Scientist: The target is the phosphocarrier protein HPr: MYVRQTLLKNASGLHARPASELVARAKGFSSQVLIRNADKPDTQPVNAKSIVRLLSVGLSAGTTVEISADGPDEQEAVTQLITLIDSGFGEE

The starting binder is an antibody Fv: VH: QVQLVQSGAEVKKPGASVKVSCKGSGYTFTDYIIHWVRQAPGQRLEWIGEIWPESGVAKYNQKFKGRVTLTVDISASTAYMELSSLRSEDTAVYYCAREEIFFGLDIWGQGTLVTVSS VL: DVVMTQSPLSLPVTPGEPASISCRSSQSLFDYEGFSFLNWYLQKPGQSPQLLIYGASNRASGVPDRFSGSGSGTDFTLKISRVEAEDVGVYYCMQNEDESLTFGQGTKVEIK

Predicted complex (target, then binder):
């Protein structure tokens, strides 16, 4: 299992289009991929390959998000997803 | 022009396998999920599975698990569906379609008729 | 599995008149600020399905504005404000809440 955290800094957070981009990238990995609000450590992480589950978390700008993955490509999965989040989804 | 073009009709005997191809053109093939959907004569559309072309990672309708294999050749911009241990009830038109999340299946292939008869 | 149930299954129409098709899901679909993962497709005779509506109410590119979708939760509706001869075919609702895709039985629309 591989785990990293990052700050969600783009203006809309993981709303609509950013959420769909994250889910699409996550679906490209064989590993199980989970996401949660790291500022709420008692919450269960959700499947990052599920648009419904991801949107239900409500990850707004300024939230520290935790990405975890478990499987054959776990390090690449987390690294690429953190990079995507850090890129800001084309939002300044 | 964005399109998905499928291989031609197939006639198979029970117990055989079939492999249908789906070639994408006019768009970036790796940006979209490829779904496979079938329609038996007079029946509703039935989802078979999906594949993410960039990684080759597939997910299957549990009804077909163990009999269907989805693959992709990125360099040819082509997806494949292979269905094994064919039975007469597998007679259907098989479609590929692309999806961008939120936006449904916006482009469909022309369909491939697979007929399974003794 | 989410079962999608359409009504009616057969809908004879007169050109120029409105038509309405109902779709019900066996469990409530997730509603994200008015967006539901519910699509409508038209399969014209001898053709592949074509996307009409996504997100319950959003027309796909190139779809005429006489088509409209509405609904949330378990109950969804496709309306055609004035049916044209080219609108004949089988209409399907589909849910795409990412675990699987499931389609309704289809509603055959034909000119009477």
């Amino acid at each position: 299992m591989y785990v990293r955290q990052t700050l969600l800094k783009n203006a809309s957070g993981l709303h609509a289009r950013p959420a769909s981009e994250l889910v699409a990238r996550a679906k490209g990995f064989s590993s199980q991929v989970l996401i949660r609000n790291a500022d709420k450590p008692d919450t269960q992480p959700v499947n990052a390959k599920s648009i419904v589950r991801l949107l239900s978390v409500g990850l707004s700008a300024g939230t520290t998000v935790e990405i975890s993955a478990d499987g054959p490509d776990e390090q690449e999965a987390v690294t690429q997803l953190i990079t995507l989040i850090d890129s800001g989804f084309g939002e300044e | 022009q964005v399109q998905l073009v499928q291989s031609g009709a197939e006639v198979k005997k029970p117990g055989a396998s079939v492999k249908v191809s789906c070639k994408g053109s006019g768009y970036t093939f790796t940006d979209y999920i490829i779904h496979w959907v079938r329609q038996a004569p007079g029946q509703r559309l039935e989802w078979i599975g999906e594949i993410w072309p960039e990684s080759g990672v597939a997910k299957y309708n549990q009804k077909f698990k163990g009999r269907v294999t989805l693959t992709v050749d990125i360099s040819a911009s082509t997806a494949y569906m292979e269905l094994s241990s064919l039975r007469s009830e597998d007679t259907a038109v098989y479609y590929c379609a692309r999806e961008e999340i939120f936006f449904g299946l916006d482009i469909w292939g022309q369909g491939t008729l697979v007929t399974v008869s003794s | 599995d989410v079962v999608m149930t359409q009504s009616p299954l057969s809908l004879p129409v007169t050109p120029g008149e409105p038509a309405s098709i109902s779709c019900r899901s066996s469990q409530s679909l997730f509603d994200y600020e008015g967006f539901s993962f519910l699509n409508w497709y038209l399969q014209k005779p001898g053709q592949s399905p074509q996307l009409l509506i996504y997100g319950a109410s959003n027309r796909a590119s190139g779809v005429p504005d006489r088509f409209s979708g509405s609904g949330s939760g378990t109950d969804f509706t496709l309306k055609i404000s004035r049916v044209e001869a080219e609108d004949v075919g089988v209409y399907y609702c589909m849910q795409n809440e990412d675990e699987s895709l499931t389609f309704g039985q289809g509603t055959k629309v034909e000119i009477k």

How does it sit on HPr?

Colleague: All structures and binding effects here are computed, not measured. Numbering runs sequentially along each chain; H: and L: mark the binder's heavy and light chains, and unprefixed residues are HPr's.

H:Glu50 forms a salt bridge with Lys27, while H:Trp52 covers the end of that helix. H:Ile101 and H:Phe102 of CDR-H3 join light-chain aromatics around a hydrophobic patch of Ile51, Val52 and Leu55. At its edges, L:Tyr32 and L:Glu33 hydrogen-bond to His15, and L:Asp98 to Ser50.

Scientist: The first candidate is H:S55D/L:Y32V/L:D98G. H:Ser55 touches Gly28, L:Tyr32 meets His15, Ala16 and Leu55, and L:Asp98 bonds to Ser50 and the Ile51 backbone. Is it positive, negative or null for affinity?

Colleague: Strongly negative, by prediction. No reliable pose emerges. Valine and glycine both give up side-chain hydrogen bonds, a plausible cause, though the mutations cannot be separated.

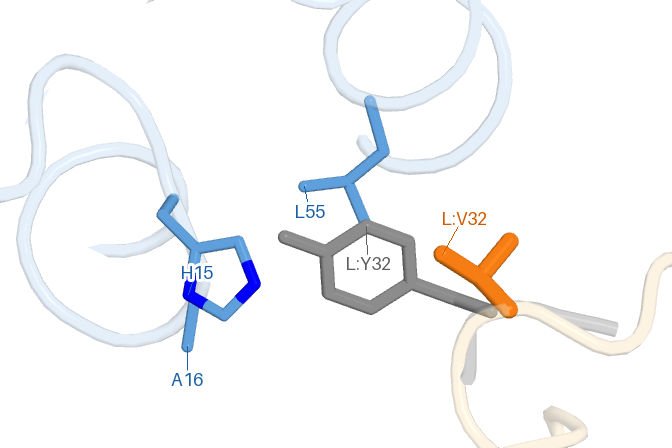
L:Y32V laid onto the parent's pose near His15, Ala16 and Leu55, with the old side chain gray, the new orange and target residues blue. The close-ups each come from a single predicted structure, whose polar contacts are dashed; a bond that most other predictions lack is treated as absent in the text.

Scientist: Could L:F30M/L:E33H/L:D98W boost binding? L:Phe30 lies against Val52, Leu55 and Ser56, L:Glu33 bonds to His15, and L:Asp98 to Ser50.

Colleague: No, predicted binding drops sharply, and the placement becomes uncertain. Aspartate suits the start of a helix, where backbone amides need acceptors. Tryptophan cannot play that part at Ile51 and may crowd it.

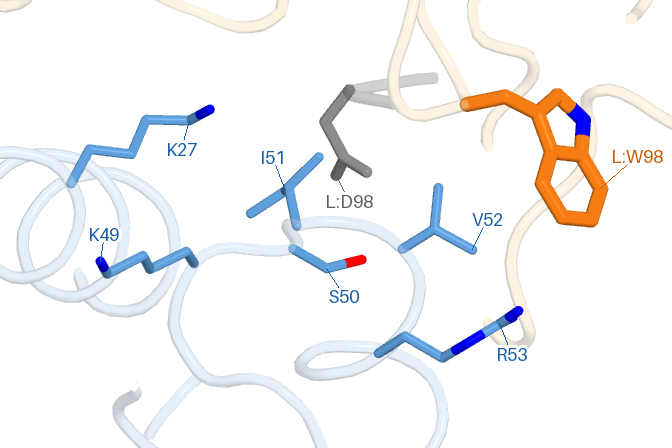
L:D98W laid onto the parent's pose near Ser50, Ile51 and Val52.

Scientist: Does L:F30L/L:Y32T/L:E97N hold HPr more firmly than the parent? Both old rings touch Leu55, and L:Glu97 rests on Val52.

Colleague: No, far less firmly in the prediction, with no dependable pose. Removing two CDR-L1 rings probably leaves the hydrophobic patch poorly covered.

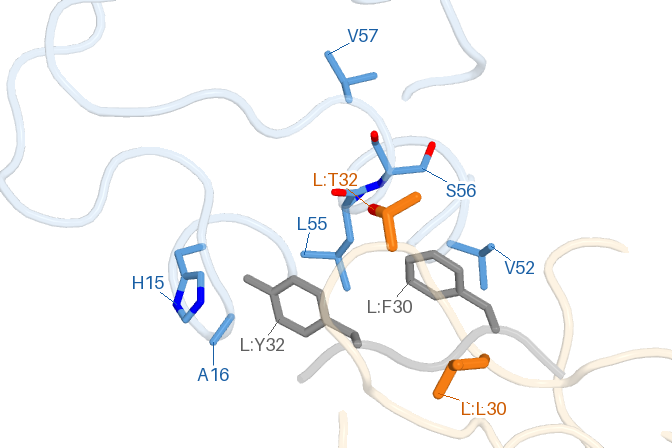
L:Y32T and L:F30L laid onto the parent's pose near His15, Ala16, Val52 and Leu55.

Scientist: What does H:F102L/L:Y32L/L:D98L do to affinity? H:Phe102 spans Ala16, Ser20, Ile51 and Leu55; the other two bond to His15 and Ser50.

Colleague: It is predicted to reduce it greatly, leaving the complex unresolved. Leucine offers hydrophobic surface but no side-chain hydrogen bonds, so the light-chain losses may matter most.

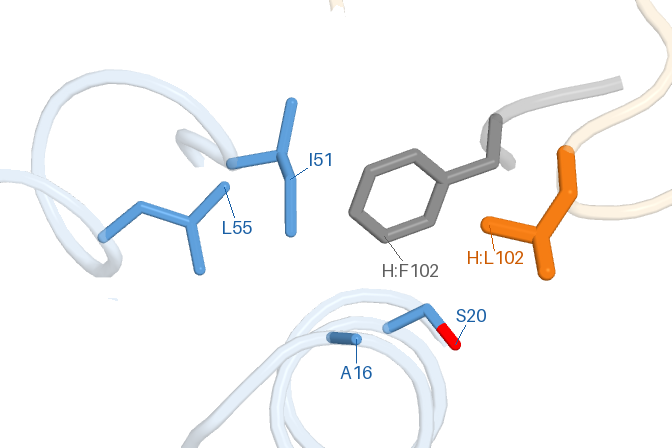
H:F102L laid onto the parent's pose among Ala16, Ser20, Ile51 and Leu55.

Scientist: I need a binder at least as good as the parent. Does H:S55M/L:D98Y, altering the contacts with Gly28 and with Ser50 and Ile51, clear that bar?

Colleague: No, it is expected to fall far short, and its contacts cannot be trusted. Tyrosine can hydrogen-bond, but its hydroxyl probably reaches too far to replace the short carboxylate.

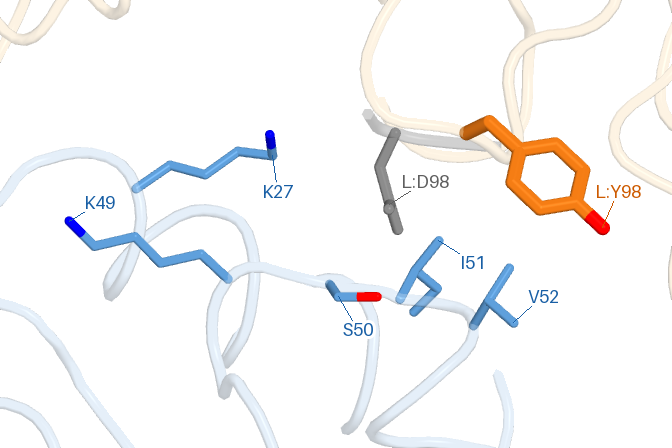
L:D98Y laid onto the parent's pose near Lys49, Ser50 and Ile51.

Scientist: Is L:E33F/L:F37Y/L:E99T better, worse or the same? L:Glu33 bonds to His15, L:Phe37 covers Ile51 and Val52, and L:Glu99 grazes Asn47.

Colleague: Much worse, as modelled, with no settled pose. Losing a His15 hydrogen bond could contribute, as could pressing a hydroxyl against nonpolar side chains.

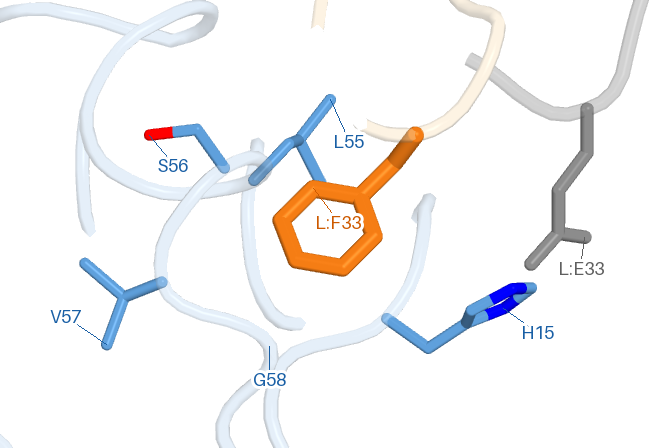
L:E33F laid onto the parent's pose near His15, Leu55 and Ser56.

Scientist: Rate H:S55G/H:F103I as positive, negative or null. H:Ser55 sits against Gly28, while H:Phe103 has no lasting contact with HPr.

Colleague: Positive, by prediction, so it becomes the parent. H:Gly55 only brushes Gly28, and H:Ile103 stays off the target. H:Ile101 loses its packing against Lys27, and L:Tyr32 against His15 and Ala16. These contacts don't explain the gain; perhaps glycine eases the CDR-H2 turn, or isoleucine reshapes CDR-H3.

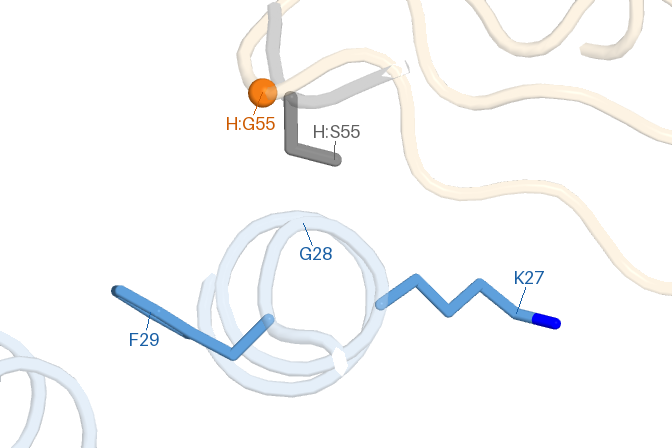
H:S55G beside Lys27, Gly28 and Phe29.

Scientist: Could H:I33A/H:W52F/H:F102M strengthen binding? H:Ile33 touches Lys27. H:Trp52 covers Ala24, Lys27 and Gly28 and bonds to the Ala24 backbone. H:Phe102 still meets Ala16, Ser20, Ile51 and Leu55.

Colleague: Yes, predicted binding improves, and these mutations join the parent. H:Phe52 keeps the packing without the hydrogen bond, H:Met102 keeps Ile51 and Leu55, and H:Ala33 loses contact. Smaller or more flexible hydrophobic groups may seat more comfortably, but no single mutation can be credited.

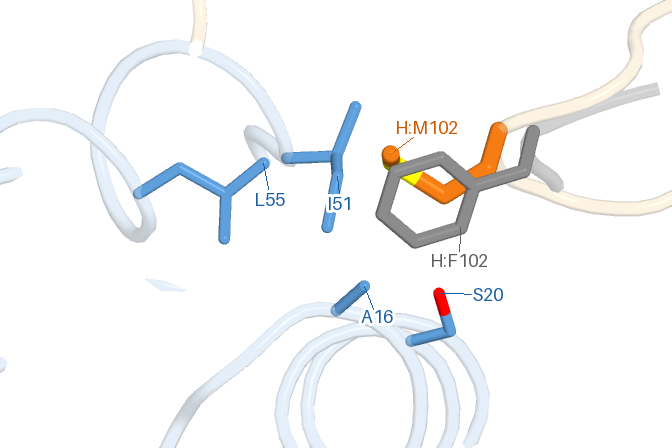
H:F102M among Ala16, Ser20, Ile51 and Leu55.

Scientist: I'm curious whether H:F52Y/L:F30L/L:D98S grips more firmly. H:Phe52 lies over Ala24, Lys27 and Gly28, L:Phe30 over Val52, Leu55 and Ser56, and L:Asp98 bonds to Ser50.

Colleague: No, the computed grip is far weaker, with no convincing pose. Serine is polar but lacks aspartate's charge and reach, and leucine covers less than phenylalanine. Either could hurt, so the tyrosine's own effect is unknown.

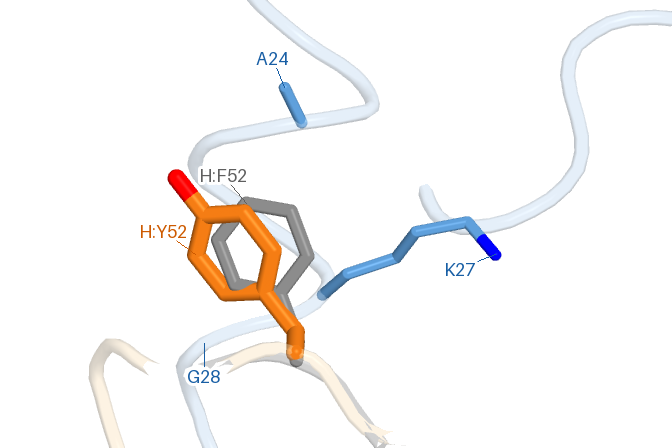
H:F52Y laid onto the parent's pose near Ala24, Lys27 and Gly28.

Scientist: How does H:F52M/H:E99A/L:E33D affect affinity? Besides that same heavy-chain ring, it replaces glutamates that lightly touch Lys27 and His15, respectively.

Colleague: It lowers predicted affinity a great deal. H:Met52 keeps the ring's partners, but neither H:Ala99 nor L:Asp33 holds a contact. H:Ile101 leaves Val23, and both H:Met102 and L:Phe30 leave Leu55, suggesting a looser fit across the patch.

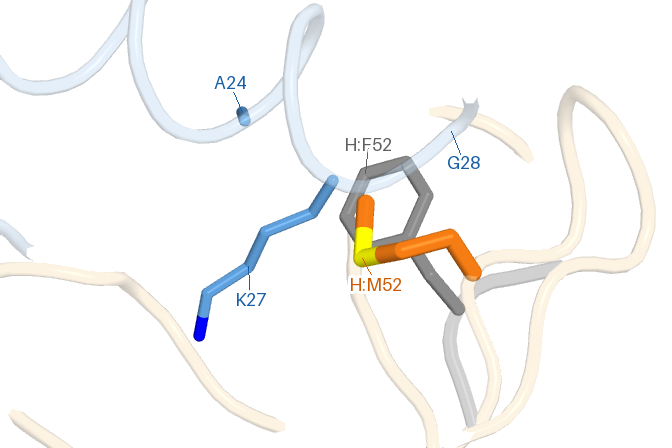
H:F52M beside Ala24, Lys27 and Gly28.

Scientist: Does H:M102W/L:D98T at least match the parent? H:Met102 rests on Ile51 and Leu55, and L:Asp98 bonds to Ser50.

Colleague: No, the prediction puts it far below. H:Trp102 touches Ala16 and Leu55 but misses Ile51, and L:Thr98 loses Ser50. The indole may be too bulky here, though the lost hydrogen bond could be enough.

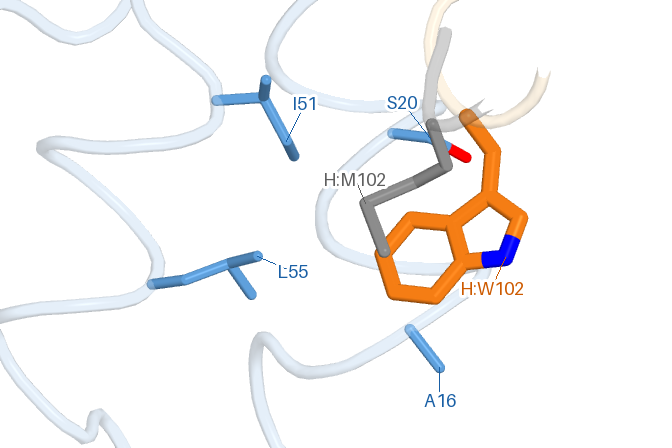
H:M102W among Ala16, Ser20, Ile51 and Leu55.

Scientist: L:F30S/L:D98I replaces the ring over Val52 and Leu55 and the acid at Ser50. Better, worse or the same?

Colleague: Far worse in predicted binding, with no clear placement. It puts a polar group by the hydrophobic patch and a hydrophobic one by a hydroxyl, probably mismatching both.

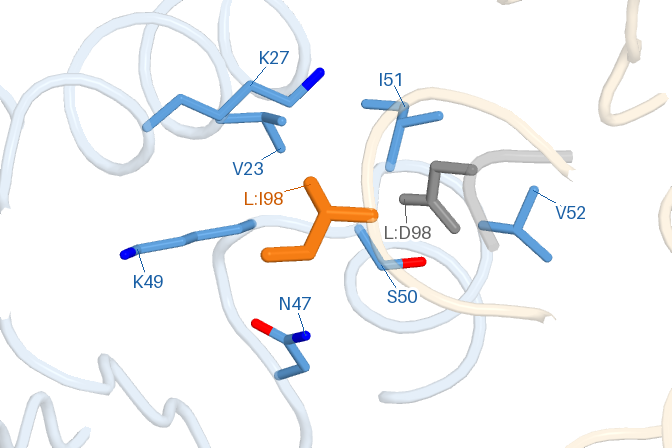
L:D98I near Lys49, Ser50, Ile51 and Val52.

Scientist: Is H:I101Y/L:Y32F/L:D98A positive, negative or null? H:Ile101 nestles among Ser20, Val23, Ala24 and Ile51, L:Tyr32 now touches His15 and Leu55, and L:Asp98 holds Ser50.

Colleague: Heavily negative, as computed, and the pose is unreliable. Tyrosine may overfill the space between the helices, while alanine cannot bond to Ser50 through its side chain.

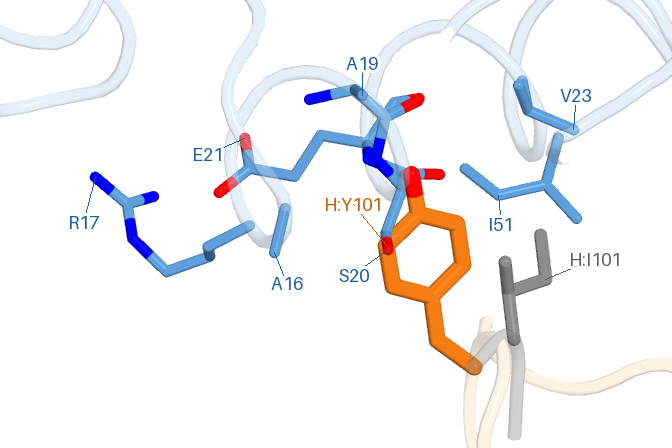
H:I101Y laid onto the parent's pose near Ser20, Val23 and Ile51.

Scientist: Could H:G55S/H:M102F/L:A60F boost binding? It restores two starting residues. H:Gly55 skims Gly28, H:Met102 touches Ile51 and Leu55, and L:Ala60 has no steady partner on HPr.

Colleague: No, modelled binding is much weaker. Yet H:Ser55 bonds to the Gly28 backbone, H:Glu99 gains a salt bridge with Lys27, and H:Phe102 meets Ala16, Ser20 and Leu55. Its loss of Ile51 might matter, but the contacts explain this poorly. Added contacts need not mean a better design.

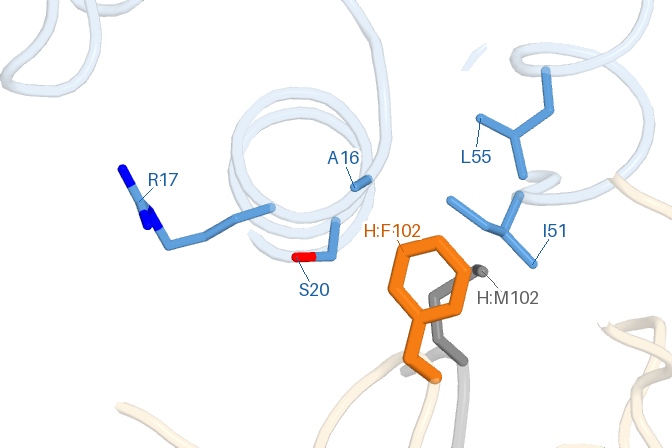
H:M102F among Ala16, Ser20, Ile51 and Leu55.

Scientist: Is HPr held more firmly with H:I101Q/L:Y32A? The isoleucine lies by Val23, Ala24 and Ile51, the tyrosine against His15 and Leu55.

Colleague: No, much less firmly by prediction, without a trustworthy pose. Glutamine probably pays to bury its amide among nonpolar groups, and alanine is likely too short to cover Leu55.

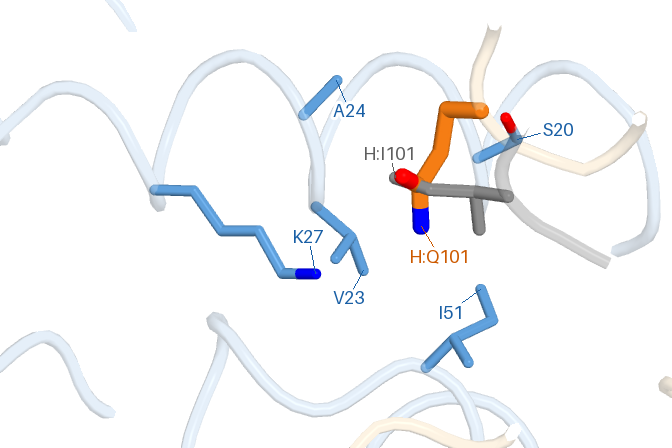
H:I101Q among Ser20, Val23, Ala24, Lys27 and Ile51.

Scientist: What does H:D31K/H:A58P/H:E99D do to affinity? H:Glu99 just reaches Lys27; the others make no persistent contact.

Colleague: It raises predicted affinity and becomes the parent. None of the new residues steadily touches HPr, but H:Gly55 gains a backbone-to-backbone hydrogen bond with Ser30, while H:Ile101 loses Val23. The benefit looks indirect. Proline might stiffen CDR-H2 in a useful shape, though its effect is not isolated.

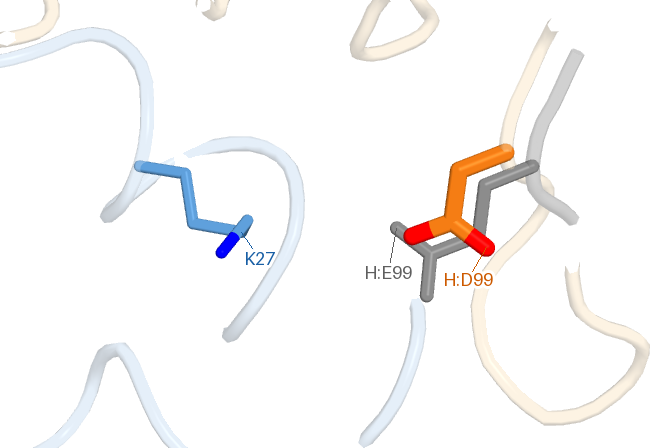
H:E99D near Lys27.

Scientist: Which design is best overall?

Colleague: That last one, predicted to bind far better than the start. It carries H:D31K/H:I33A/H:W52F/H:S55G/H:A58P/H:E99D/H:F102M/H:F103I, with the light chain unchanged.

Its sequence is: VH: QVQLVQSGAEVKKPGASVKVSCKGSGYTFTKYAIHWVRQAPGQRLEWIGEIFPEGGVPKYNQKFKGRVTLTVDISASTAYMELSSLRSEDTAVYYCARDEIMIGLDIWGQGTLVTVSS VL: DVVMTQSPLSLPVTPGEPASISCRSSQSLFDYEGFSFLNWYLQKPGQSPQLLIYGASNRASGVPDRFSGSGSGTDFTLKISRVEAEDVGVYYCMQNEDESLTFGQGTKVEIK

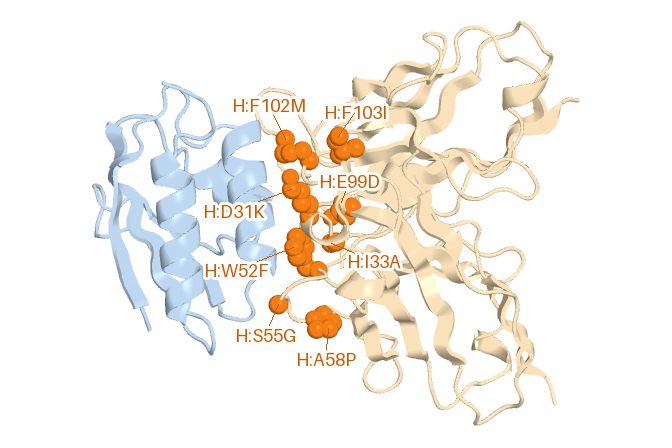
The whole final complex, with HPr pale blue, the binder pale orange and side chains that differ from the start as orange spheres.

Scientist: What does HPr want from a binder?

Colleague: The predictions favor hydrophobic cover for Ile51, Val52 and Leu55: aliphatic H:Ile101 and flexible H:Met102, alongside the rings of L:Phe30, L:Tyr32 and L:Phe37. Two acids flank that patch, L:Asp98 at Ser50 and H:Glu50, which is never varied, at Lys27. In CDR-H2, the favored combination has H:Phe52 over Lys27 and Gly28, and H:Gly55 bonding through its backbone to Ser30.

They disfavor candidates that replace L:Asp98, alter those light-chain rings, or put bulky or polar groups at H:Ile101. Because mutations always come in groups, these are patterns rather than isolated effects. The predicted gains come from keeping the light-chain contacts while adjusting the heavy-chain loops, often with smaller side chains.